# Editing a minibinder against a prokaryotic phospholipase A2

Let's begin with the surface the binder covered: a helical patch on a prokaryotic phospholipase A2 from Streptomycetaceae. It offered two exposed leucines, a pair of glycines, and a border of tyrosines and charged side chains. Our 74-residue minibinder met it with a loop and three strands. All structures and binding effects were evaluated by computer modelling, not measured.

Here was the target: MTRVRTALPALAVAVAAALGPGAAPVSAETPLQRADRLMTMGYAEFARQPHAAPFDWETDGCTGLDVARQATFRQACVQHDFGYGNYGPSSTLRLDPTDTRRAWIDKRFYQEMRQICTDQHGSDGQCMADAETIYGGVRLLGGLRW

And here was the starting binder: QVVFSFKGLSEDSVIRKLEAAGYKLVSDFKPDDDDELKIRSARFEDADGNDYIGMFLENEKGDRSFELFRLKEQ

Each mutant was built on the best design so far, which I'll call the reference, and compared with it. Edits always name binder residues.

## I53→H/E67→R

On the binder's strands, I53 rested against the target's L140, and E67 against its T133. The predicted consequence for complex formation was a loss, so the reference stayed. H53 shifted to the target's L141, while R67 still met T133. A more polar group beside the leucines may have cost something, but so might the charge reversal.

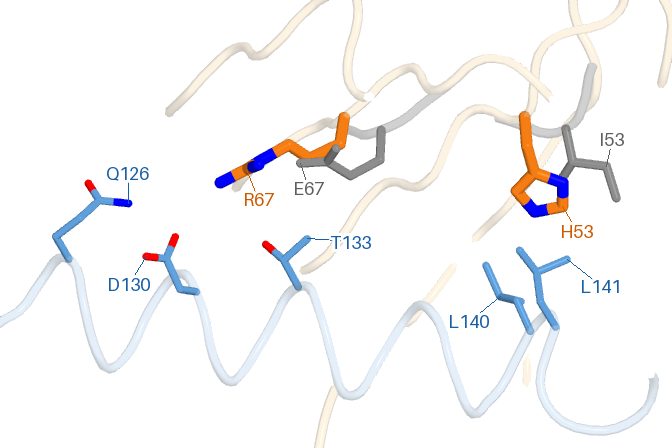
I53→H/E67→R near the target's T133, L140 and L141, with old side chains gray, new ones orange and target residues blue. Dashes in these pictures mark polar contacts in a single prediction; the discussion ignores those that don't recur across predictions.

## D35→W/N59→V

In the binder's loop, D35 formed a salt bridge with the target's K107, while N59, on strand 3, hydrogen-bonded to the target's E132. The modelled interface after these edits was plausibly far less stable, and both were dropped. The mutant could not be placed reliably on the target. Neither new side chain could replace the polar bond it removed, a likely explanation.

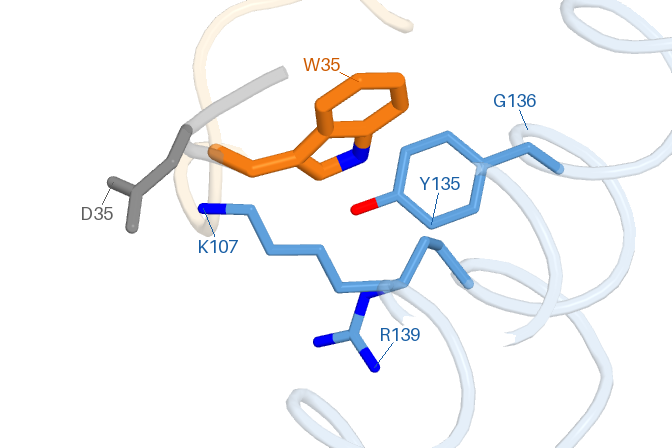
D35→W with the target's K107, Y135 and R139.

## E36→Q/E67→Y

The loop's E36 lay against the target's Y110 and Y135, and E67 against T133. Given this pair, the model expected diminished binding, and the reference stood. Q36 only grazed Y110, whereas Y67 added a hydrogen bond to T133. Perhaps the lost tyrosine packing outweighed that bond.

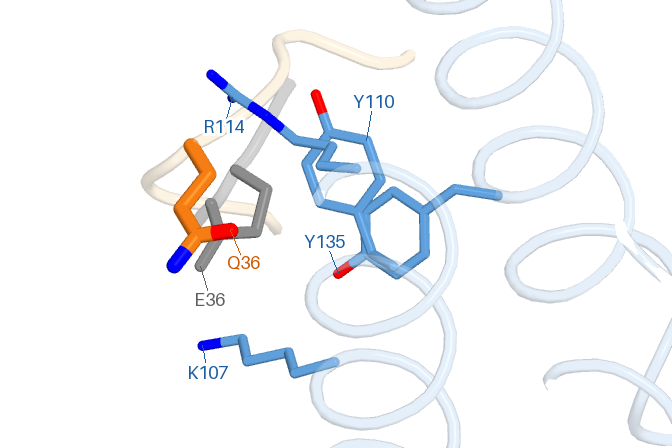
E36→Q with the target's K107, Y110, R114 and Y135.

## N59→I

Here the binder's N59, hydrogen-bonded to the target's E132, changed alone. The predicted binding call was a large loss, and the edit was discarded. I59 hardly reached E132, and new contacts with the target's leucines elsewhere did not compensate. I'd infer that this carboxylate needed a hydrogen-bond donor, which neither isoleucine nor the earlier valine supplied.

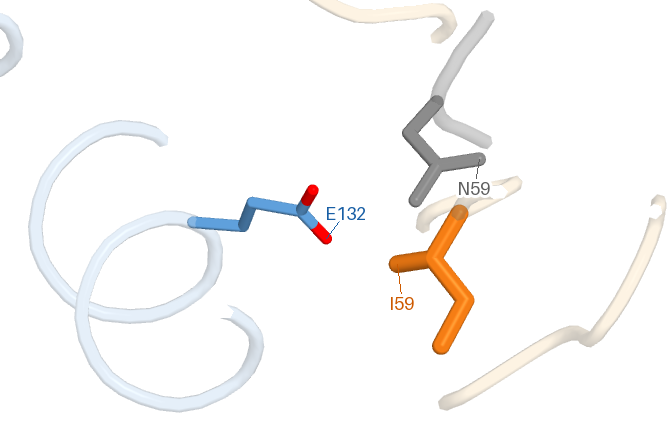
N59→I with the target's E132.

## M55→R/E67→N

M55, on strand 3, lay across the target's G136, G137 and L140, while E67 touched T133. In this mutant, the binder's predicted hold was far weaker, so we kept the reference. No trustworthy bound arrangement emerged. Glycines leave a shallow surface that a flexible, nonpolar methionine can cover, and burying a charge there may have been costly, although N67 could have contributed.

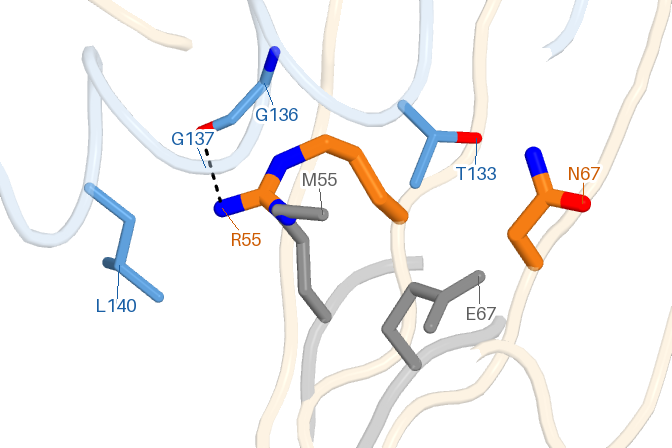
M55→R/E67→N with the target's T133, G136, G137 and L140.

## L37→I/E67→L

The loop's L37 sat against the target's E132 and Y135, and E67 against T133. For complex formation, the prediction was a loss, and neither edit was retained. I37 traded Y135 for Y110, L67 stayed on T133, and the binder's D32 and D34 gained salt bridges to R139 and K107, respectively. Isoleucine's earlier branching may have spoiled the fit, but the two edits could not be separated.

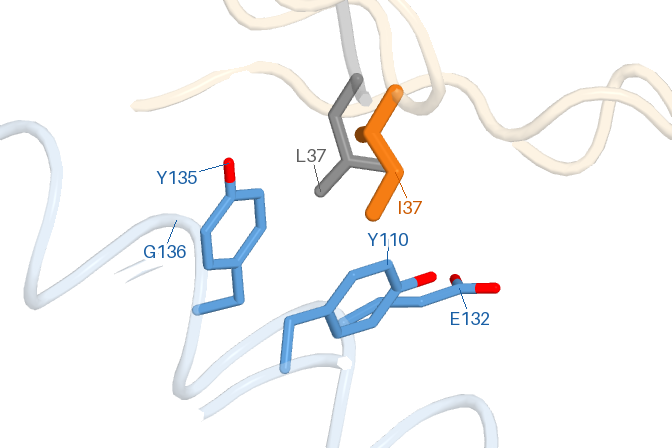
L37→I with the target's Y110, E132 and Y135.

## D35→W/S65→L

D35 paired with the target's K107, while S65, on strand 4, just brushed T133. The resulting interface was plausibly much less stable in the model, leaving the reference in place. W35 leaned on K107 without a salt bridge, and L65 only skimmed the target's A129, E132 and T133. Losing the charge pair was a reasonable suspect, though not an isolated one.

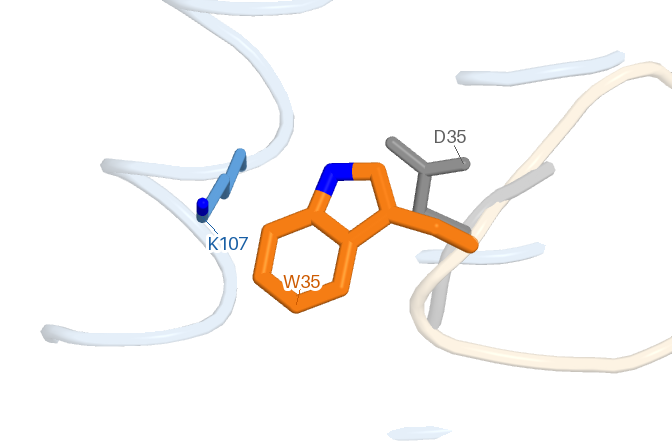
D35→W with the target's K107.

## S27→T/E67→Q

S27 sat in a loop without steady contact with the target, and E67 touched T133. With these edits, the model expected improved binding, and this mutant became the reference. T27 still made no lasting contact, Q67 kept T133, and the binder's M55 now reached T133 too. A neutral amide may have suited that spot better than a charge, but neither edit was tested alone.

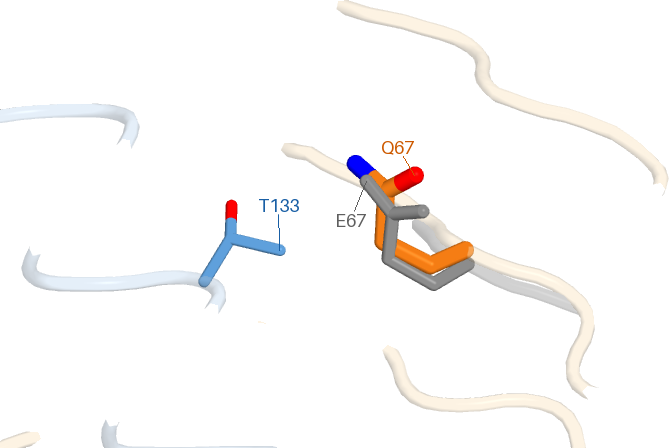
E67→Q with the target's T133.

## E45→V/M55→Q

E45, on strand 2, had no regular target contact, whereas M55 now spanned T133, G136, G137 and L140. The computed call was a large loss of binding, and both edits were set aside. V45 made no steady contact either. Q55 hydrogen-bonded to the backbone of G136 and kept L140, but gave up T133 and G137, and the binder's S41 lost L140. Nonpolar coverage probably mattered more than the new bond, with V45's share unknown.

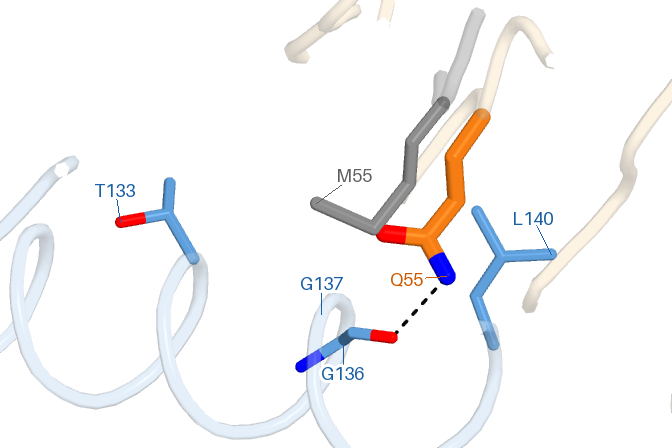
M55→Q with the target's T133, G136, G137 and L140.

## D35→P/S65→P

Again, D35 held a salt bridge to the target's K107, and S65 lightly touched T133. This mutant's modelled grip was much weaker, so the reference remained. Its position on the target was uncertain. Besides removing the charge, the edits put rigid prolines into a loop and a strand, and either may have distorted the backbone.

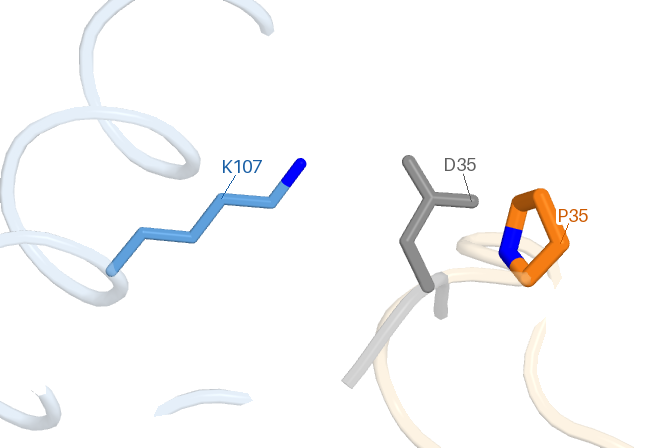
D35→P, laid onto the reference's pose, with the target's K107.

## L37→F

This time L37, against the target's E132 and Y135, changed by itself. The predicted effect on complex formation was a large loss, and leucine stayed. F37 kept both partners and added Y110, but the binder's M55 came away from T133 and G137. The larger ring may have disturbed the neighbouring fit; as with isoleucine, being hydrophobic seemed insufficient.

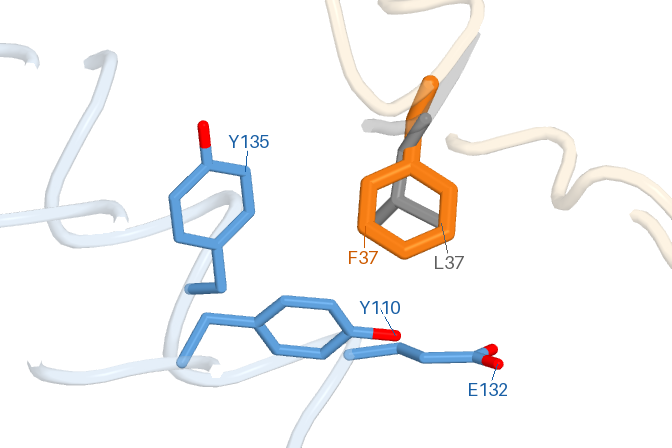
L37→F with the target's Y110, E132 and Y135.

## D32→F

The loop's D32 made only glancing contact with the target's L140. After this edit, the modelled interface was plausibly more stable, and the mutant became the reference. F32 settled against both R139 and L140. An aromatic ring can cover a leucine and lie along an arginine, which likely suited this edge better than a short carboxylate.

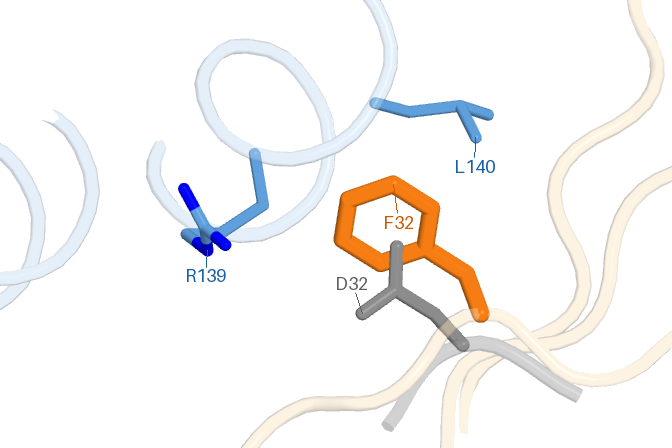
D32→F with the target's R139 and L140.

## S5→T

S5, on strand 1, had no steady partner on the target. Given this edit, the model expected essentially unaltered binding, and we kept the reference. T5 had no partner either, while contact with the target's L140 passed from the binder's I53 to I39. A conservative edit off the interface presumably had little to act on.

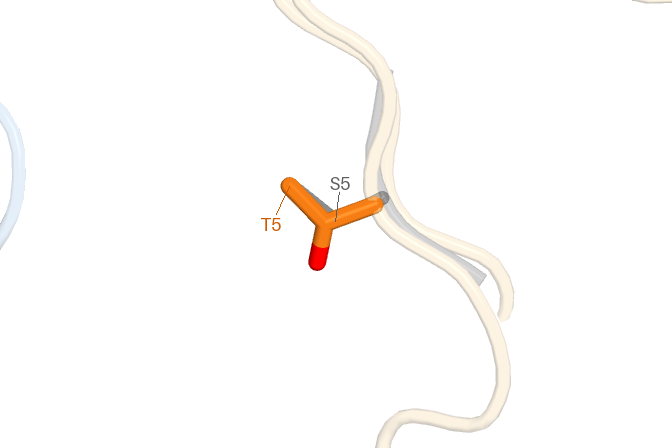
S5→T, with no target residue close enough to be drawn.

## M55→E

In the current reference, M55 covered the target's G136, G137 and L140. The predicted verdict on binding was a large loss, so methionine stayed. E55 still touched G136 and L140 and made a hydrogen bond to the backbone of G137. This edit isolated the position and, consistent with arginine and glutamine, suggested that polar groups fitted this patch poorly.

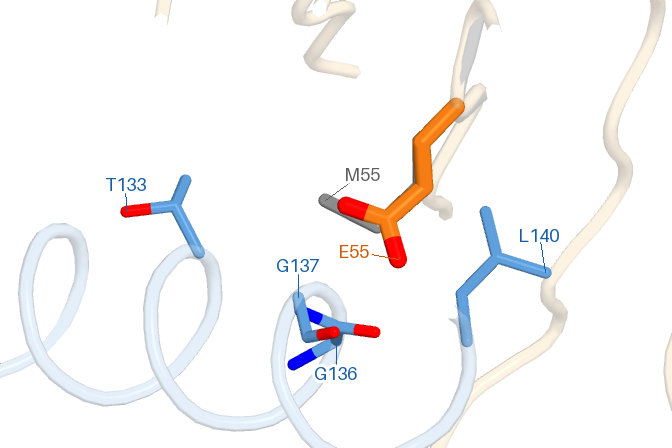
M55→E with the target's T133, G136, G137 and L140.

## Q1→M

Q1, at the binder's N terminus, had no lasting contact with the target. The mutant's predicted hold was about the same, and the edit was not carried forward. M1 likewise stayed clear, and I39 again replaced I53 against the target's L140. The terminus was probably too remote to matter.

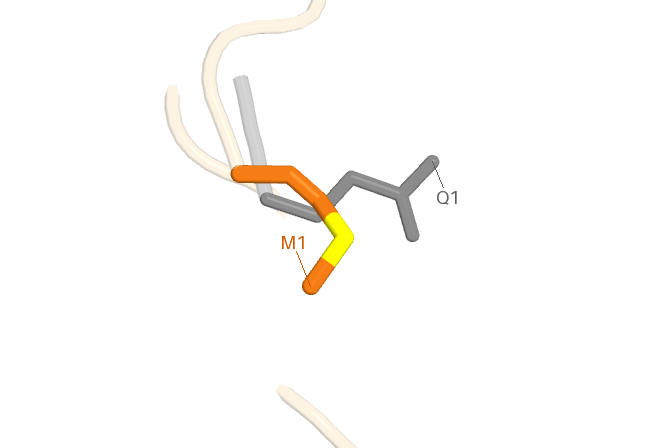
Q1→M, with no target residue near enough to be drawn.

## D33→E

The loop's D33 only grazed the target's R139. The computed consequence for complex formation was no real difference, and the reference stood. E33 grazed R139 in the same way, so the extra length, with the same charge, apparently added nothing.

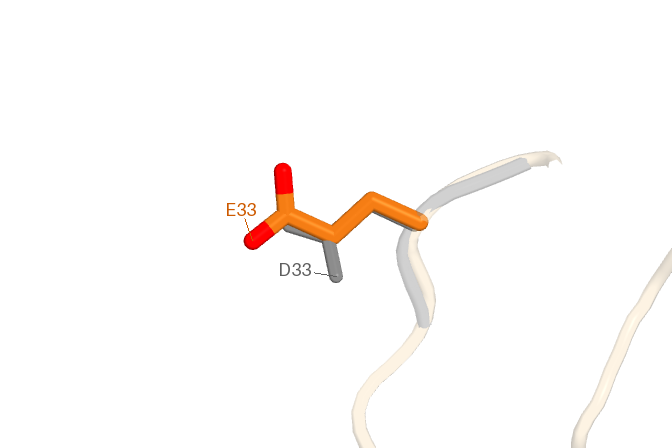
D33→E, with no target residue within drawing range.

## What the target wanted

The best design carried S27→T/D32→F/E67→Q. It had a confidently modelled interface and was predicted to bind far better than the starting binder.

Its sequence was: QVVFSFKGLSEDSVIRKLEAAGYKLVTDFKPFDDDELKIRSARFEDADGNDYIGMFLENEKGDRSFQLFRLKEQ

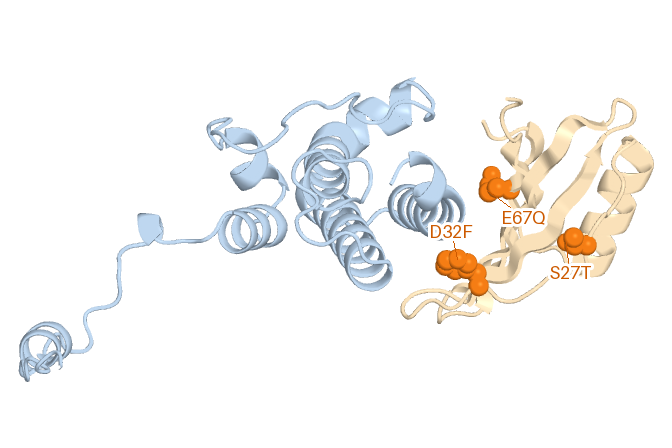
The final complex, with the target pale blue, the binder pale orange and side chains that differ from the start as orange spheres.

So what should we take away? The predictions favored a nonpolar centre: the binder's M55 over the target's G136, G137 and L140, with I53 and F69 on the target's leucines and an aromatic F32 against R139 and L140. They also favored leucine at binder position 37, beside E132 and Y135, and a hydrogen-bond donor, N59, facing E132.

Around that centre, the preferred design kept an acidic loop, with D34 meeting the target's Y135 and R139, D35 paired with K107, and E36 against K107 and both tyrosines. Q67 lay on T133. These assignments were less certain, because D34 was never edited and the others changed only in pairs.

The predictions argued against polar or charged groups at binder position 55, a bulky ring at 37, branched hydrocarbons at 59 and, more tentatively, removing the charge at 35. They favored matching each side chain's shape and chemistry to its patch of the target over simply adding a contact or a hydrogen bond.